Mutating a minibinder against a DUF3467 domain-containing protein

The target was a DUF3467 domain-containing protein from the Bacteroidota/Chlorobiota group.

Target sequence: MEDFGAQQDPQEMNIEIDEDTAEGTYANLVMVSHTPEEFVIDFIRMVPGVPKAKVKHRVLVTPSHAKRILAALEENVERYENAHGEIDPPDHPDRPMNFGGGVGEA

Starting binder sequence: SSKFTEKDMKEFLISLIELHIEAMERFGPNIDVEFAVDHPPGASDEAWERFYKMLKEIFKEVNKLKDPEKVKEYKKELFGV

Modelled complex:
């Protein structure tokens, strides 16, 4: 029997959230790296005038779960863009539609 | 309002290199890092673009080094620290 925690009433779940976590943390930089066994995702807040970057959260996930997170984020971003218009990320790495789902479209 | 100065950019880049060194020491030196970076509050588009270009150029080289001691040497070469 598996629970899909994100889809259930929080009061009936084994999932608990404390107040600091429930407030969330603003992050404006994410470092993503991996070893063969895991992905490491560091959520960081860059504050002008503060000389050191502070890691707010470090999340470790398996490579398979990282791939599932990527797919979920992509889908949610698509829903956002359908409702609010296209997002223009900085750096302008082009996100041509030809590369959206796969590599090798030349 | 805060400004994103050359000193801020330098100090933040140093901090990110140091964080990567910590990751190499903790998880093993054979890691690559990529970034998703938002436009910082109070920075002009010009300052932001310079920072992001420097970040990409630096970590293109850092990702080749696969040795935290070599990354420390590269940091010292770039920033004197």
């Amino acid at each position: 029997m598996e629970d899909f925690g994100a889809q259930q009433d929080p009061q009936e779940m084994n999932i608990e959230i404390d107040e600091d976590t429930a407030e969330g943390t603003y992050a404006n930089l994410v470092m993503v790296s991996h070893t063969p066994e895991e992905f490491v995702i560091d959520f960081i807040r860059m504050v002008p005038g503060v000389p050191k970057a502070k890691v707010k959260h470090r999340v470790l996930v398996t490579p398979s779960h990282a791939k599932r997170i990527l797919a979920a984020l992509e889908e949610n971003v698509e829903r956002y863009e359908n409702a609010h218009g296209e997002i223009d990320p900085p750096d302008h790495p082009d996100r041509p539609m030809n590369f959206g789902g796969g590599v090798g479209e030349a | 309002s805060s400004k994103f100065t050359e000193k801020d950019m330098k100090e933040f880049l140093i901090s990110l290199i140091e964080l990567h060194i910590e990751a190499m020491e903790r998880f093993g030196p054979n890691i690559d890092v990529e970034f998703a970076v938002d436009h910082p509050p109070g920075a002009s588009d010009e300052a932001w673009e310079r920072f992001y270009k420097m970040l990409k150029e630096i970590f293109k080289e850092v990702n080749k080094l696969k040795d935290p001691e070599k990354v420390k040497e590269y940091k010292k070469e770039l920033f004197g620290v």

All structures and outcomes described here were computed predictions, not experimental measurements.

For the first candidate, R26Q+P41N, binding was expected to be on par with the starting design, which remained the reference. Binder Arg26 had sat near the like-charged target Arg58, whereas glutamine hydrogen-bonded to it. Binder Asn41 found no lasting partner, and binder Tyr52 let go of target Asp91, so gains and losses may have cancelled.

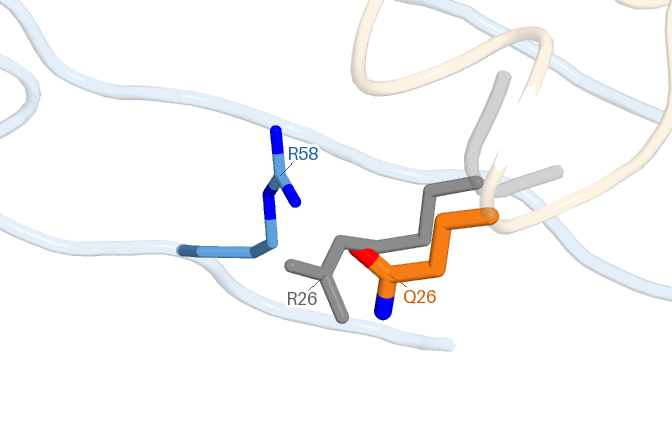
R26Q beside target Arg58, with the old side chain gray, the new one orange and target residues blue. Dashes in these pictures mark polar contacts in a single prediction; the description keeps to bonds found in a majority of the models.

The K3L+F12M candidate showed essentially unchanged predicted binding. In the binder's first helix, Met12 rested on target Met46 and Ala53 as phenylalanine had, suggesting that a flexible hydrophobic chain could stand in for the ring. Binder Leu3 reached target Pro48 and Gly49, but binder Phe4 and Asp8 gave up contacts there.

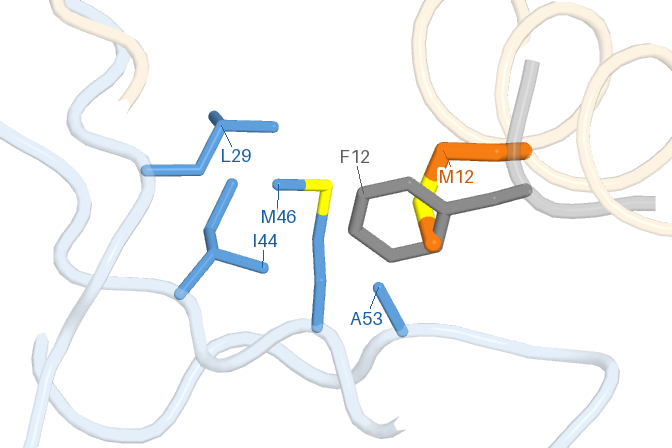
F12M with target Leu29, Ile44, Met46 and Ala53.

For E11Y+W48F, the computed binding verdict was neutral. Binder Tyr11 lay against target Pro51 as glutamate had, while the smaller ring at binder position 48 only grazed target Pro90. Tryptophan's packing on that loop therefore seemed dispensable.

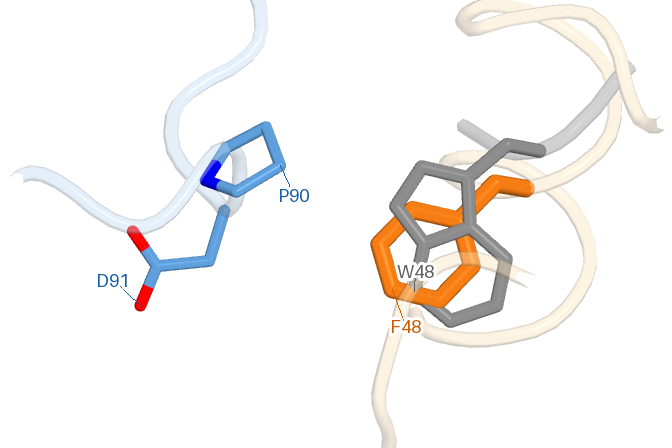
W48F with target Pro90 and Asp91.

The binder bearing E34Y+D38N was predicted to engage the target less tightly than the reference. Both positions lay in the binder's strand, where their backbones had paired with target Val32 and Asn28. The candidate could not be placed reliably on the target, so contacts could not explain the loss or assign it to either mutation.

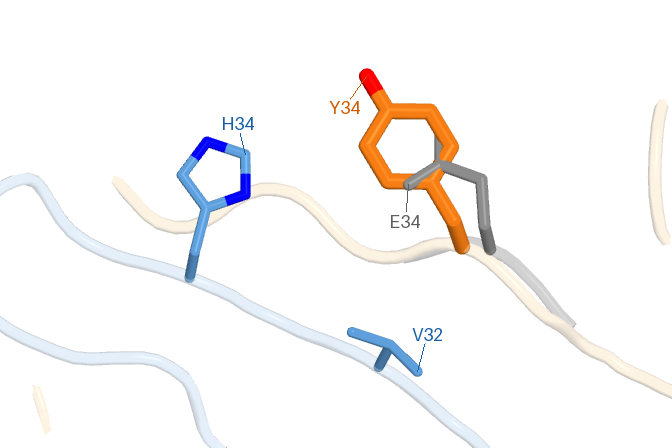
E34Y with target Val32 and His34.

In the presence of D32K+P40V, modelled binding appeared enhanced, and this candidate became the reference. Binder loop position 32 only brushed the target's strand before and after. In another binder loop, Pro40 had touched target Met46, and valine met target Pro48 instead. Valine may have suited this nonpolar patch better, but neither mutation was tested alone.

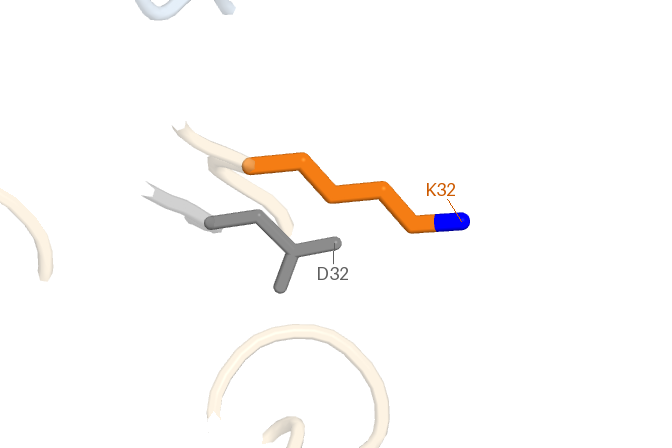
D32K, with no target residue near enough to be drawn.

For the A23K candidate, binding was expected to be stronger than the reference's. Alanine in the binder's first helix had scarcely reached target Arg58, whereas lysine formed a salt bridge with target Asp42 and a hydrogen bond to target Ser33. Its length and positive charge probably let it use polar partners beyond alanine's reach. This became the reference.

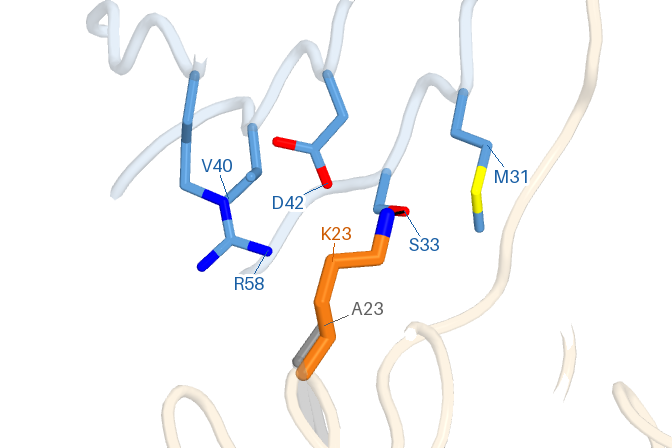
A23K with target Met31, Ser33, Val40, Asp42 and Arg58.

The K32V+A36V candidate showed reduced predicted binding. Binder position 32 traded a backbone hydrogen bond to target Ser33 for backbone pairing and packing with target His34, while binder Val36 kept the strand's bond to target Val30. Farther away, binder Ser15 lost target Lys52 and Ala53, hinting that the new contacts came at the first helix's expense.

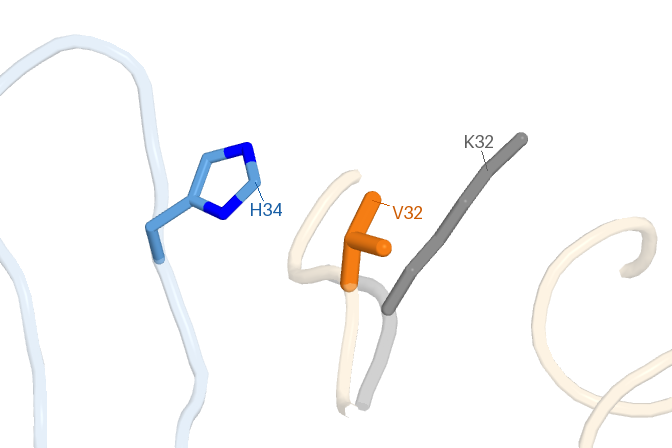
K32V with target His34.

For E49A, the predicted binding verdict was neutral. Glutamate in the binder's second helix had held no steady contact in this comparison, and alanine merely skimmed target Pro93, so there was apparently little to gain or lose.

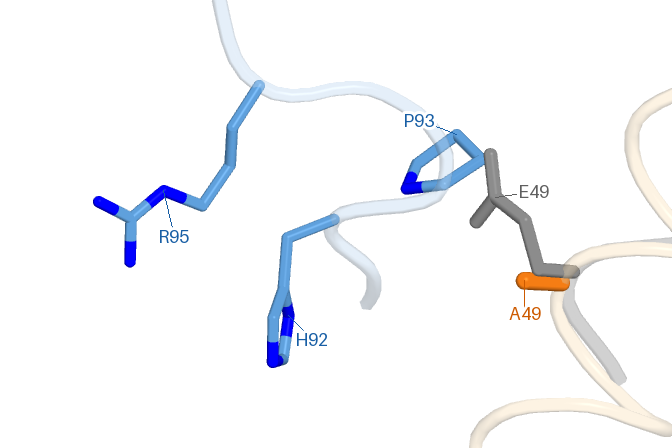
E49A with target His92, Pro93 and Arg95.

The binder bearing S2P+H39R was modelled as engaging the target more tightly, and it became the reference. Neither loop position had been in regular contact; afterwards binder Pro2 still was not, and binder Arg39 only grazed target Asp91. Direct contacts thus did not explain the gain. It may have been indirect, since binder Leu16 picked up target Met31 and Ala53, and binder Val40 added target Met46.

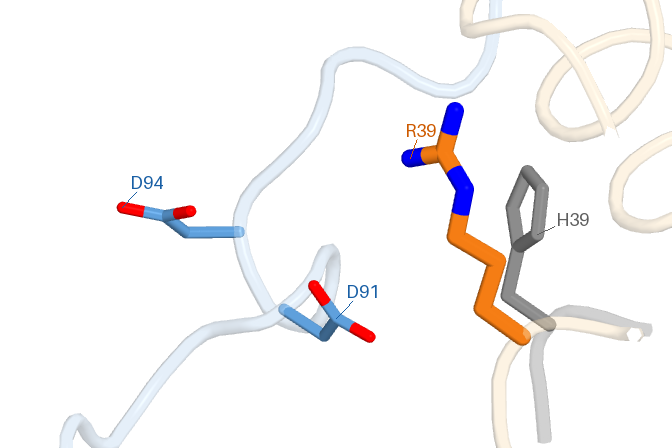
H39R with target Asp91 and Asp94.

In the presence of F12I, computed binding appeared diminished. Binder Phe12 had nestled against Met46, Val47, Lys52 and Ala53 in a target loop, and isoleucine retained only Met46. The shorter, branched side chain probably could not span that surface. Binder Leu16 and Leu19 also slipped off target Ile44.

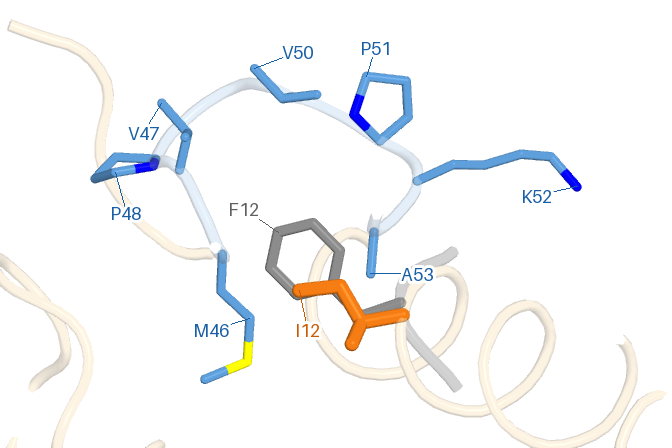
F12I beside the target loop, including Met46, Val47, Lys52 and Ala53.

For the L19K candidate, binding was expected to be weaker than the reference's. Binder Leu19, in the first helix, had covered target Ile44 and Val55. Lysine kept Val55 and hydrogen-bonded to the backbone of target Ala53, but neighboring binder Leu16 lost much of its packing. The new bond apparently did not repay the cost of bringing a charge into a hydrophobic patch.

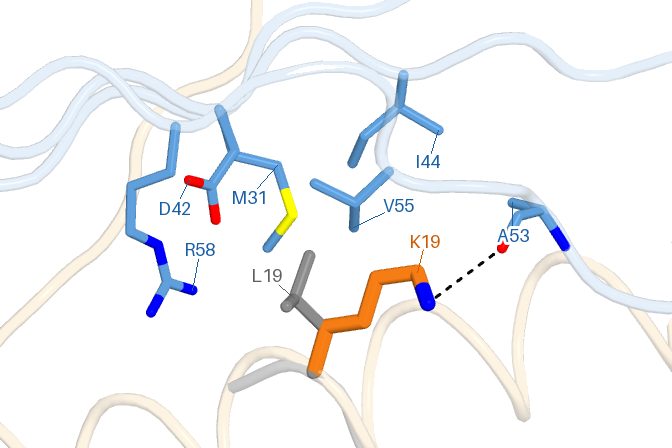
L19K with target residues including Ile44, Ala53 and Val55.

The H20V+V62T candidate showed about the same predicted binding, leaving the reference in place. Neither helical position had held the target steadily, and afterwards binder Val20 only brushed target Met31 while binder Thr62 stayed clear. Binder Leu19 replaced Leu16 against Met31, perhaps an even exchange.

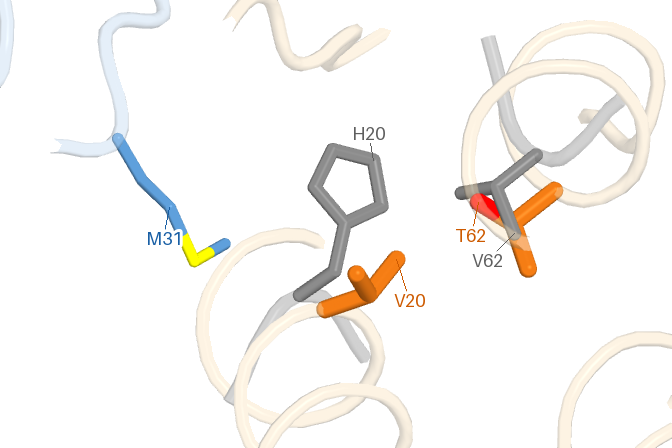
H20V+V62T with target Met31.

For K10R+F35Y, the modelled binding verdict was neutral. Binder position 10 stayed out of the interface. On the binder's strand, tyrosine covered target Leu29 and Met31 just as phenylalanine had, suggesting that the ring did the work and the hydroxyl added little.

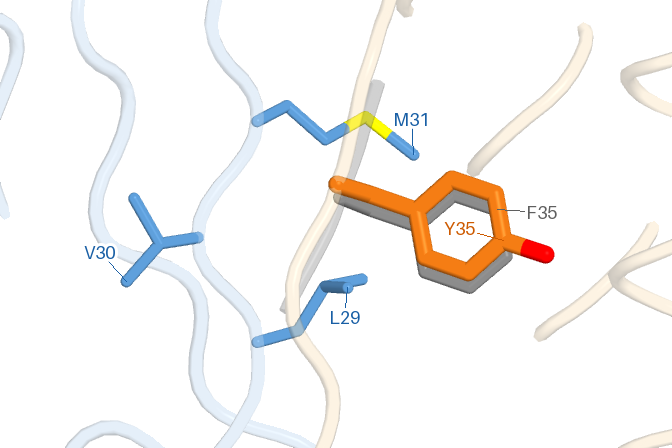
F35Y with target Leu29, Val30 and Met31.

The binder bearing F12K+F59R was predicted to engage the target far less tightly than the reference. Binder Lys12 still touched target Met46 and hydrogen-bonded to the backbone of target Val47 and Val50, but the ring's broader packing was gone. In the binder's second helix, Arg59 lost phenylalanine's contact with target Met31. Replacing rings with charges at nonpolar sites probably caused the large drop, though each mutation's share was unknown.

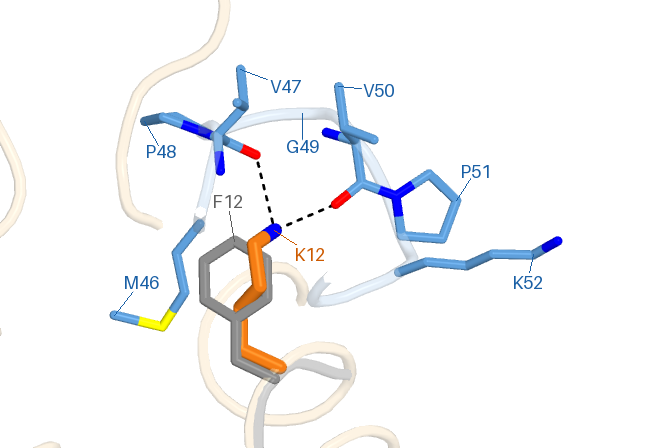
F12K beside the target loop, including Met46, Val47 and Val50.

In the presence of V33I, predicted binding appeared unaffected. Just before the binder's strand, valine and isoleucine both leaned on target Met31, so the site seemed to accept a slightly larger hydrophobic group without rewarding it.

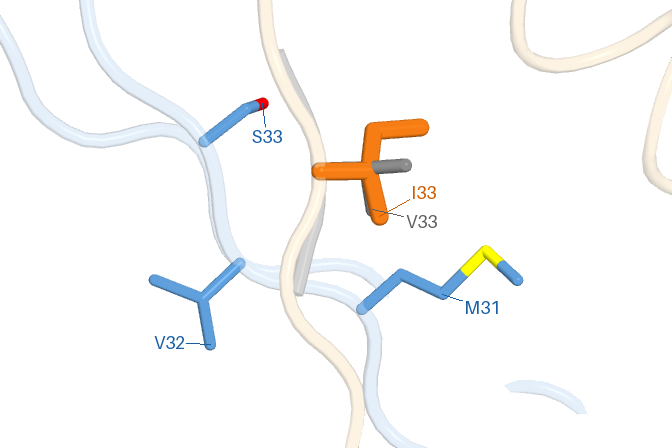
V33I with target Met31, Val32 and Ser33.

For the F4L candidate, binding was expected to match the reference's. Leucine in the binder's N-terminal loop preserved phenylalanine's contact with target Pro48, which implied that a nonpolar side chain sufficed there without being aromatic.

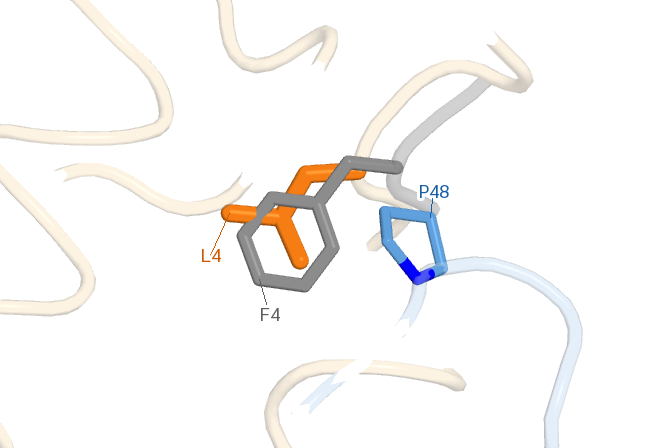
F4L with target Pro48.

The E34R+E57M candidate showed little change in computed binding. Binder position 34 kept its hydrogen bond to target Val32 despite the charge reversal, presumably because that bond joined backbone atoms. Binder position 57, in the second helix, remained out of contact.

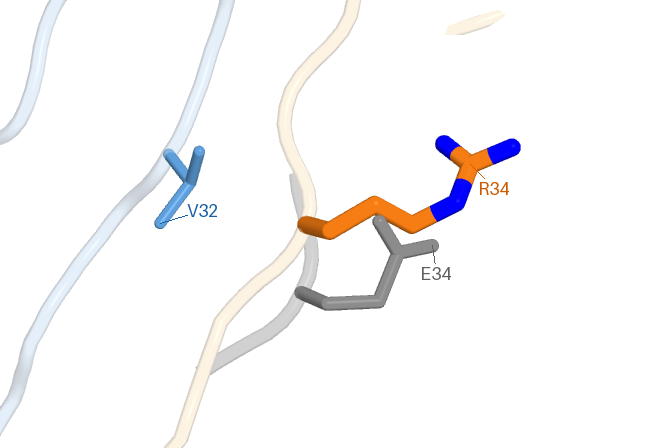
E34R with target Val32.

For D8S+V40A, the predicted binding verdict was unfavorable. Binder Asp8, in the first helix, had touched target Pro48 and hydrogen-bonded to the backbone of target Gly49; serine did neither. Binder Val40 had covered target Met46 and Pro48, whereas alanine hardly reached Met46. The binder also shifted on the target, suggesting that shortening both side chains loosened its hold on this loop.

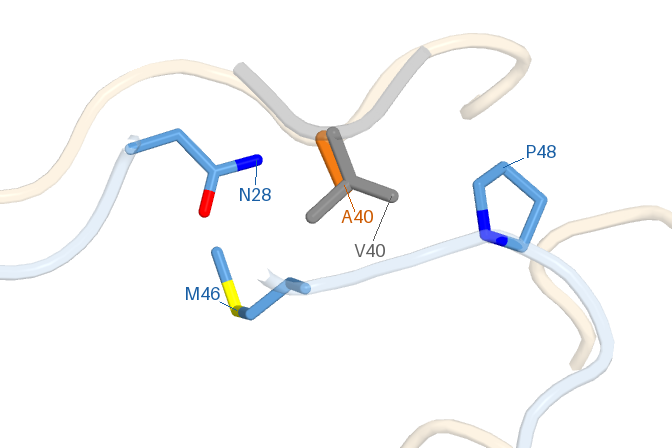
V40A with target Asn28, Met46 and Pro48.

The best design overall carried S2P+A23K+D32K+H39R+P40V. It was predicted to bind far better than the starting design, with a confidently modelled interface.

Final binder sequence: SPKFTEKDMKEFLISLIELHIEKMERFGPNIKVEFAVDRVPGASDEAWERFYKMLKEIFKEVNKLKDPEKVKEYKKELFGV

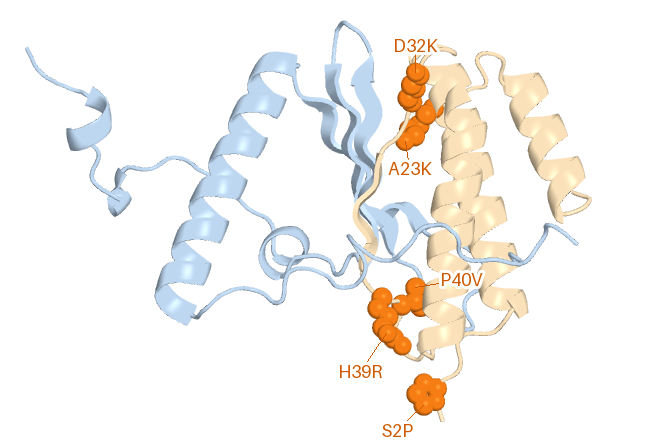
The final complex, with the target pale blue, the binder pale orange and side chains that differ from the start as orange spheres.

The predictions favored a binder that paired its strand with the target's and covered the adjacent hydrophobic surface. Binder positions 34, 36 and 38 supplied backbone bonds to target Val32, Val30 and Asn28. Binder Leu16, Leu19, Val33, Val37, Phe59 and an aromatic ring at 35 together covered target Leu29, Met31, Ile44 and Val55. Beside that patch, lysine at binder position 23, reaching target Asp42 and Ser33, gave the only gain traceable to a single mutation.

The target loop from Met46 to Ala53 favored a large hydrophobic residue at binder position 12, with phenylalanine retained and methionine tolerated alongside K3L. Binder Asp8, Val40 and a nonpolar residue at 4 completed that grip. Binder Pro2, Lys32 and Arg39 arrived in favorable pairs, but their own roles remained unclear. The predictions argued against isoleucine at binder position 12, shortening positions 8 and 40 together, and the pairs E34Y+D38N and K32V+A36V. Above all, they disfavored charges in place of the central hydrophobic residues, even when new hydrogen bonds formed.